The target was a YbjN domain-containing protein from Lachnospiraceae, of which the modelled chain may represent a single domain. Its binding site combined helical surface with neighbouring loops, and presented hydrophobic side chains among polar and charged ones.

Target sequence: MKKVIDTIKSFFENNDWKYNFNDEDKVFSSGIDMGNILGNVRMIIHLEDNFYNVYMVMNSKVEEKYFPVVAEFLHRANYGLKDGNFEMDYRDGEIRYKSFVNFKNIDVSEEVVGESIIVGAAMIDRYGKGLLKLMLGDGSPKECIEFCESEEKDSMSN

The starting design was a 90-residue minibinder: NFFFKFDEDDVLKALDNPDEFVKEMKKEVEKLIKEYKKKHGELSEEFKREAKWAFRLLDKLLEVKQEELKKNTIRFIFYQAGKLAKMIER

Predicted complex (target, then binder):
Amino acid sequence: MKKVIDTIKSFFENNDWKYNFNDEDKVFSSGIDMGNILGNVRMIIHLEDNFYNVYMVMNSKVEEKYFPVVAEFLHRANYGLKDGNFEMDYRDGEIRYKSFVNFKNIDVSEEVVGESIIVGAAMIDRYGKGLLKLMLGDGSPKECIEFCESEEKDSMSN
Amino acid sequence: NFFFKFDEDDVLKALDNPDEFVKEMKKEVEKLIKEYKKKHGELSEEFKREAKWAFRLLDKLLEVKQEELKKNTIRFIFYQAGKLAKMIER
Repeated sequence: MKKVIDTIKSFFENNDWKYNFNDEDKVFSSGIDMGNILGNVRMIIHLEDNFYNVYMVMNSKVEEKYFPVVAEFLHRANYGLKDGNFEMDYRDGEIRYKSFVNFKNIDVSEEVVGESIIVGAAMIDRYGKGLLKLMLGDGSPKECIEFCESEEKDSMSN
Repeated sequence: NFFFKFDEDDVLKALDNPDEFVKEMKKEVEKLIKEYKKKHGELSEEFKREAKWAFRLLDKLLEVKQEELKKNTIRFIFYQAGKLAKMIER
């Protein structure tokens, strides 16, 4: 655990990322300014004895009336993801992206740390606009997935 | 990149007076529509859809109660205006 904690600290410091580490709870707290409509996303890294999770937590919550359509949207987005997944907390509508790193009897590189963080930011960036449309009561889950795919094509110049 | 440059101060200013922000941004979107017609002759179907979404965002901003969602909606309005402006240049 201590070696992995030191690797995570080194990753943040080598990339000039501000962070806080709570040694009692084994929790890193940081954030990412997405530089777009999604604003700031909170980052939580929680370590257990043999693994850690990265949570990328969106800054706004889903209203209960939109839970069914957002749940379908997130399920559609999750299908086919290689690493991690979206989750919605039905208690309050919080949305987060969760990734996982096992380090039982394994050294973790800064590259692995970086990938475990970047995947969540990338997926929130990819799906966030369609998600926000649904949270505002616009469109269907399928239409909003298609909206995200259309936006991706437009940003990928031919 | 296309984006309508804005910062958190712009978002907070809009949040302080959302009715005034909506009024002024509707005027701005109307100007963008006129500029598109002047340059291209008529509105493409794509431009119509994007402009319609801009107006829906402005209407929805006045209905949203959650402060963080209001901020994201304001950011989306700025983003959408920038998208329309970029489409004029194509």

Every structure and every effect on binding described here came from computation, not experiment.

The binder initially engaged the site through its third and fourth helices and the loop between them. On helix 4, its L69, F76 and Y79 lay against a largely hydrophobic surface that included target I37, L132, M135 and L136, while its N72 hydrogen-bonded to target N59 and S60. Salt bridges joined binder R56 to target D138 and binder K83 to target E151. Mutations were made in the binder, and each variant was built on and compared with the best design so far, termed the incumbent.

The predicted effect of E8D and K83F together was neutral, and the starting design remained the incumbent. Position 8, in helix 1, made no lasting contact with either acidic residue in place. Phenylalanine at position 83 gave up the salt bridge to target E151 and found no new partner, and binder L69 lost contact with target M135. The bridge thus appeared dispensable in this setting, although the mutations were not tested separately.

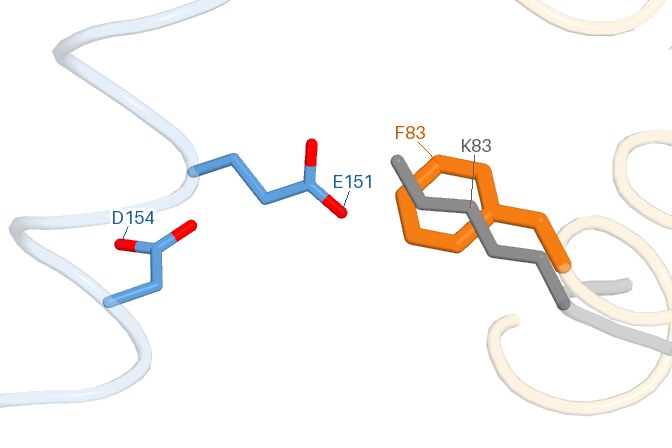
K83F beside target E151 and D154, with the old side chain in gray, the new one in orange and target residues in blue. Dashes in these pictures mark polar contacts in a single prediction; some don't hold up in repeat predictions, and the text doesn't count them.

With A51V, the modelled association seemed to hold, and the incumbent was kept. Neither alanine nor the bulkier valine reached the target from this helix 3 position. Binder R56 moved away from the like-charged target K133, and L69 again left M135, with no evident net consequence.

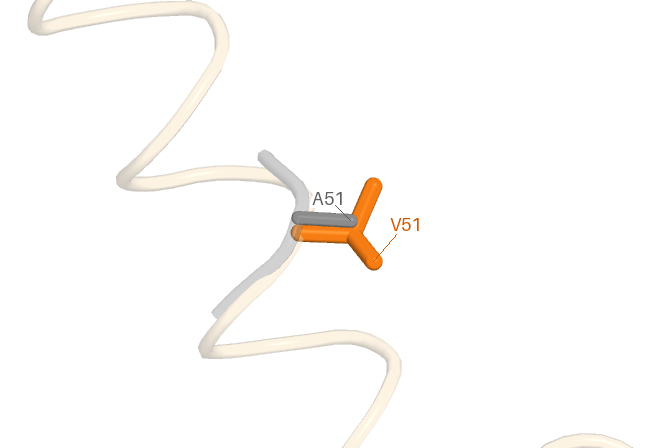
A51V, with no target residue near enough to be drawn.

N72R was predicted to reduce affinity sharply and was discarded. The helix 4 asparagine had hydrogen-bonded to target N59 and S60 while resting against L132. With arginine, no reliable binding pose emerged, so its contacts could not be interpreted. A long, charged side chain plausibly did not fit where a compact, neutral amide had lain.

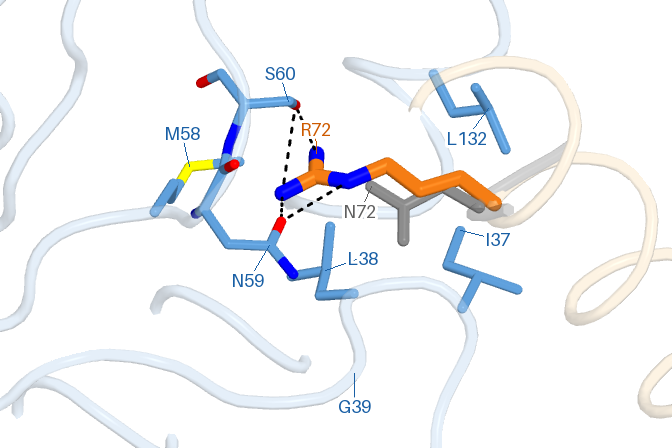
N72R among target I37, L38, G39, M58, N59, S60 and L132.

Following E46K and K86R, computed binding was enhanced, and this variant became the incumbent. Glutamate at position 46, in helix 3, had made no stable contact, whereas lysine formed a salt bridge with target D154. Position 86, in helix 4, stayed out of the interface. Binder K83 also paired with D154 and W53 gained packing on target F147, although E50 approached the like-charged D154 and L69 lost M135. Charge reversal beside an acidic target residue was the likeliest explanation, but neither mutation was isolated.

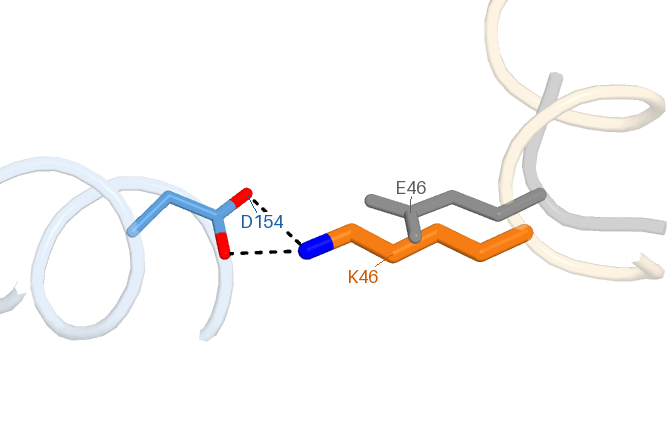
E46K and target D154.

The affinity of the W53L variant was estimated to exceed that of the incumbent, which it replaced. Tryptophan on helix 3 had spanned target K133, D138 and F147, while leucine touched only F147. On helix 4, however, L69 regained target M135 and T73 came to rest against L136, although K83 lost its bridge to D154. The smaller hydrophobic side chain may have allowed helix 4 to settle more closely onto the target.

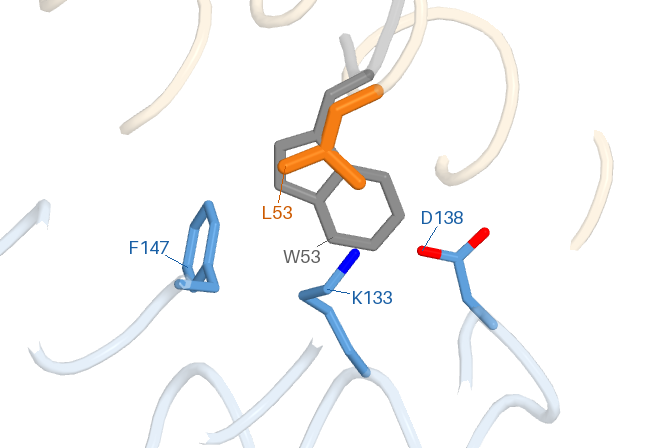
W53L with target K133, D138 and F147.

The combination of F76M and K83H had a strongly negative predicted effect and was not retained. Binder F76 had packed against target I37, K129, L132, K133 and F147, of which methionine kept only I37 and L132. Histidine at position 83 lost the bridge to E151 and merely grazed K129. The K46 bridge to target D154 and a hydrogen bond from binder Y79 to E151 also disappeared, while binder K60 gained contact with L136. Loss of the broad aromatic face probably contributed, but the cost could not be divided between the mutations.

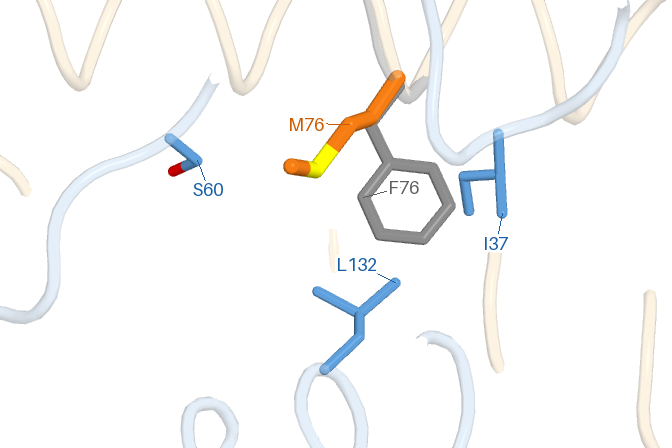
F76M with target I37, S60 and L132, the old binder being superimposed on the new pose.

With F76W, the modelled association seemed to deteriorate greatly, leaving the incumbent in place. Tryptophan touched the same target residues as phenylalanine, but binder R56 no longer packed against D138, T73 left L136, and Y79 lost its hydrogen bond to E151. The larger ring may have propped the surfaces apart, preserving its own contacts at the expense of those around it.

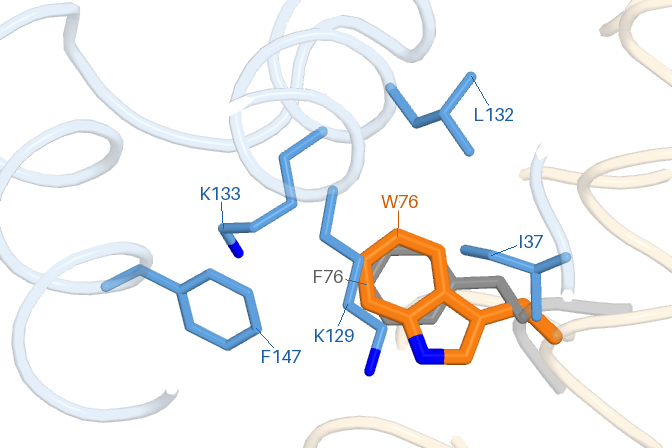
F76W among target I37, K129, L132, K133 and F147.

Y79E was predicted to leave affinity essentially unchanged and was not adopted. The helix 4 tyrosine had packed on target I37 and K129 and hydrogen-bonded to E151. Glutamate kept the I37 contact and formed a salt bridge with K129, but placed its negative charge near E151. Attraction and repulsion may have roughly cancelled.

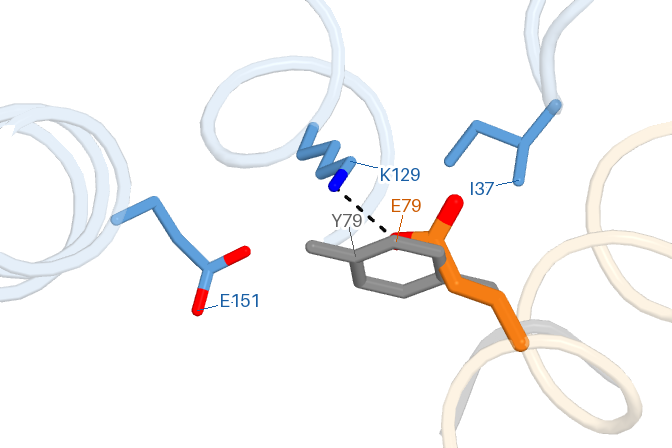
Y79E with target I37, K129 and E151.

Following K13E, computed binding was practically unaltered, and the incumbent stood. This charge reversal lay in helix 1, where neither side chain had a persistent partner on the target.

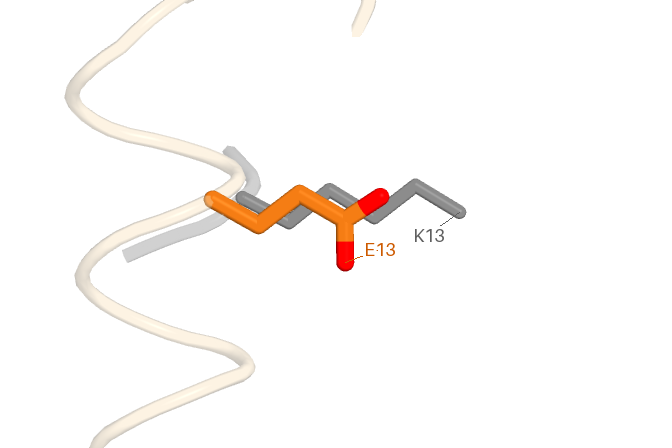
K13E, with no target residue within drawing range.

The affinity of the D7T variant was estimated to be close to that of the incumbent, which was retained. The mutation removed a negative charge from a loop near the binder's N-terminus, where neither residue engaged the target.

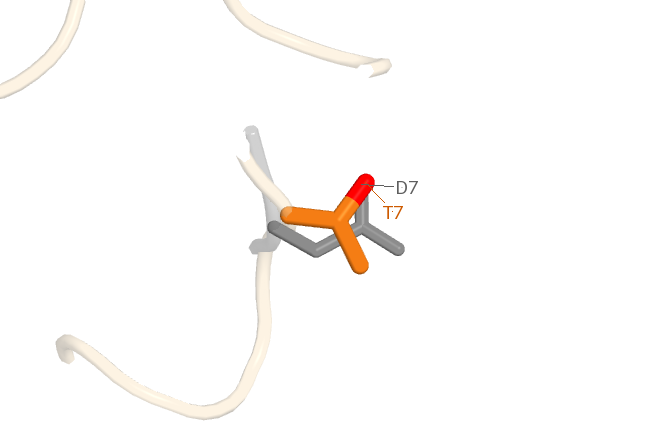
D7T, shown without target residues because none lay close by.

The predicted effect of K46S with Q66T was strongly negative, and both were dropped. Serine at position 46 abolished the salt bridge to target D154. In the loop before helix 4, Q66 had packed on target S60 and hydrogen-bonded to the backbone of K61, whereas threonine did neither, and nearby binder E68 lost contact with N59. Both replacements were probably too short to reach the former partners, though their separate costs remained unknown.

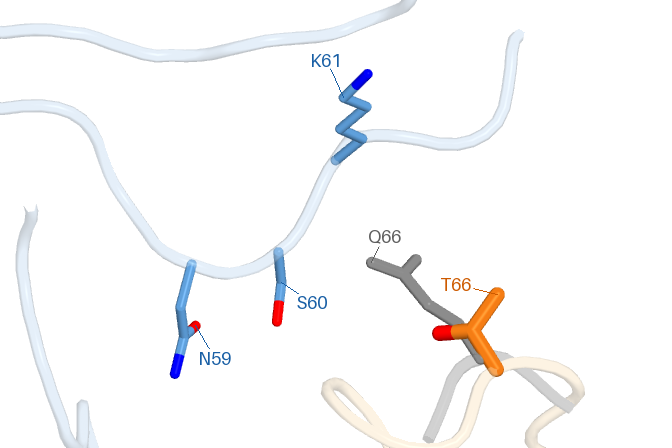
Q66T beside target N59, S60 and K61.

With K83V, the modelled association seemed to weaken, and the variant was rejected. Valine lost the salt bridge to target E151 and made no lasting contact, and relief of the like-charge approach between binder E50 and E151 did not compensate. Because K83F had removed the same bridge without a net penalty, alongside E8D in the starting design, the bridge alone did not explain the result. Its value may have depended on the background, or the β-branched valine may have suited the helix poorly.

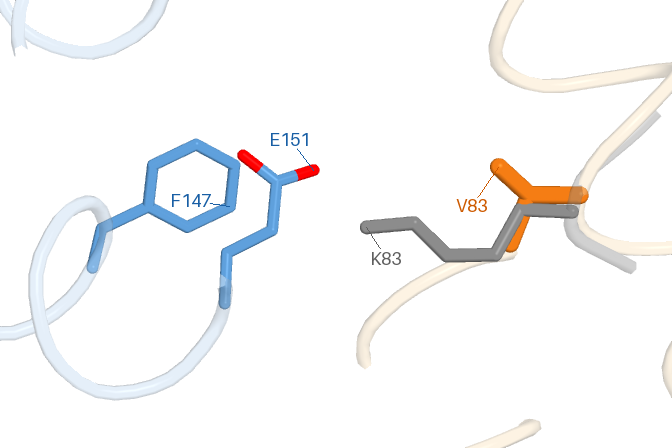
K83V near target F147 and E151.

F2A was predicted to be neutral for affinity and was not carried forward. It removed an aromatic ring from the binder's N-terminal loop, but neither phenylalanine nor alanine made steady contact with the target.

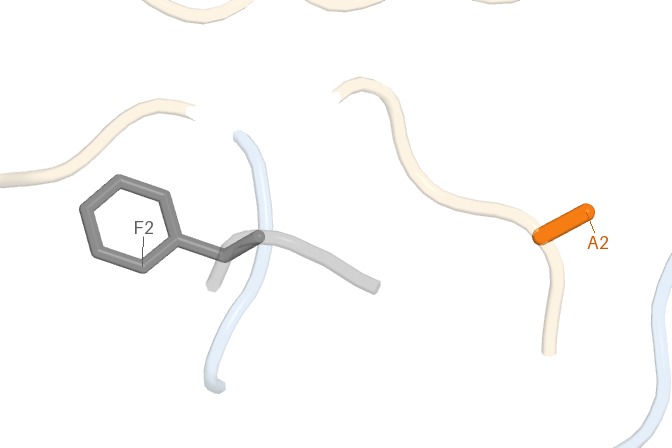
F2A, with the old binder superimposed on the new pose and no target residue near enough to show.

Following N72F, computed binding was greatly reduced, and the incumbent was kept. In that design, N72 packed on target L38 and L132 and hydrogen-bonded to N59. Phenylalanine extended the packing to I37 and S60 but could not supply the hydrogen bond, and neighbouring binder T73 lost L136. Together with N72R, this suggested a confined position suited to a small polar side chain.

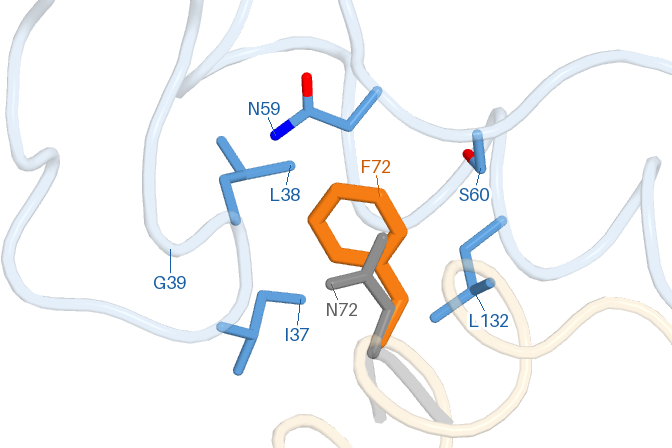
N72F among target I37, L38, G39, N59, S60 and L132.

The affinity of the variant combining F76W and Y79E was estimated to be lower than that of the incumbent, and it was set aside. Tryptophan again kept the contacts of phenylalanine, while glutamate packed on target I37 and bridged to K129, giving up the hydrogen bond to E151. Binder K60 gained L136, but N72 lost L38 and T73 lost L136. The predicted penalty was milder than for F76W alone, perhaps because the smaller residue at position 79 eased crowding.

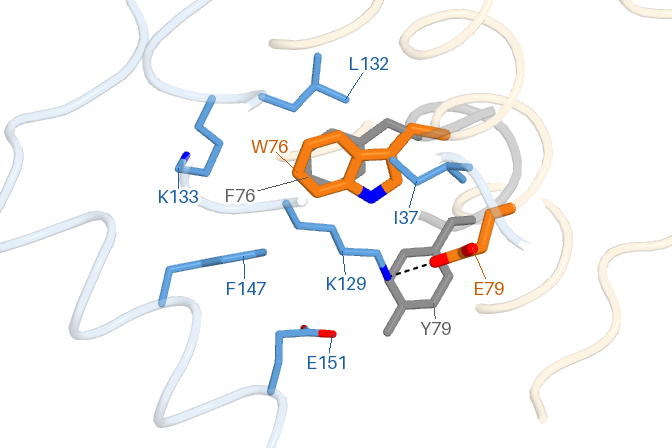
F76W and Y79E with target I37, K129, L132, K133, F147 and E151.

The best design overall carried E46K, W53L and K86R. It had a confidently modelled interface and was predicted to bind far better than the starting design.

Final sequence: NFFFKFDEDDVLKALDNPDEFVKEMKKEVEKLIKEYKKKHGELSEKFKREAKLAFRLLDKLLEVKQEELKKNTIRFIFYQAGKLARMIER

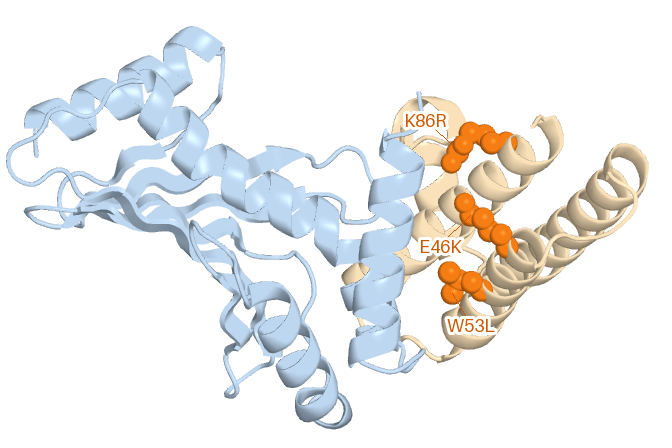
The final complex, with the target in pale blue, the binder in pale orange and side chains differing from the start as orange spheres.

Taken together, the predictions favored a closely fitted helix 4, with phenylalanine at binder position 76 against target I37, K129, L132, K133 and F147, and a compact hydrogen-bonding asparagine at 72 facing N59. Binder L69 and T73 completed this surface against target M135 and L136, and leucine was preferred to tryptophan at 53, beside F147. Around this core, the favored design placed lysines at 46 and 83 opposite target D154 and E151, and glutamine at 66 within reach of the K61 backbone, although the evidence for 46 and 66 came only from paired mutations. Position 79 accepted tyrosine or glutamate, while the mutations tried at 2, 7, 13 and 51 made little difference. The predictions argued against bulky residues at 72, tryptophan at 76, valine at 83, and the combinations F76M with K83H and K46S with Q66T.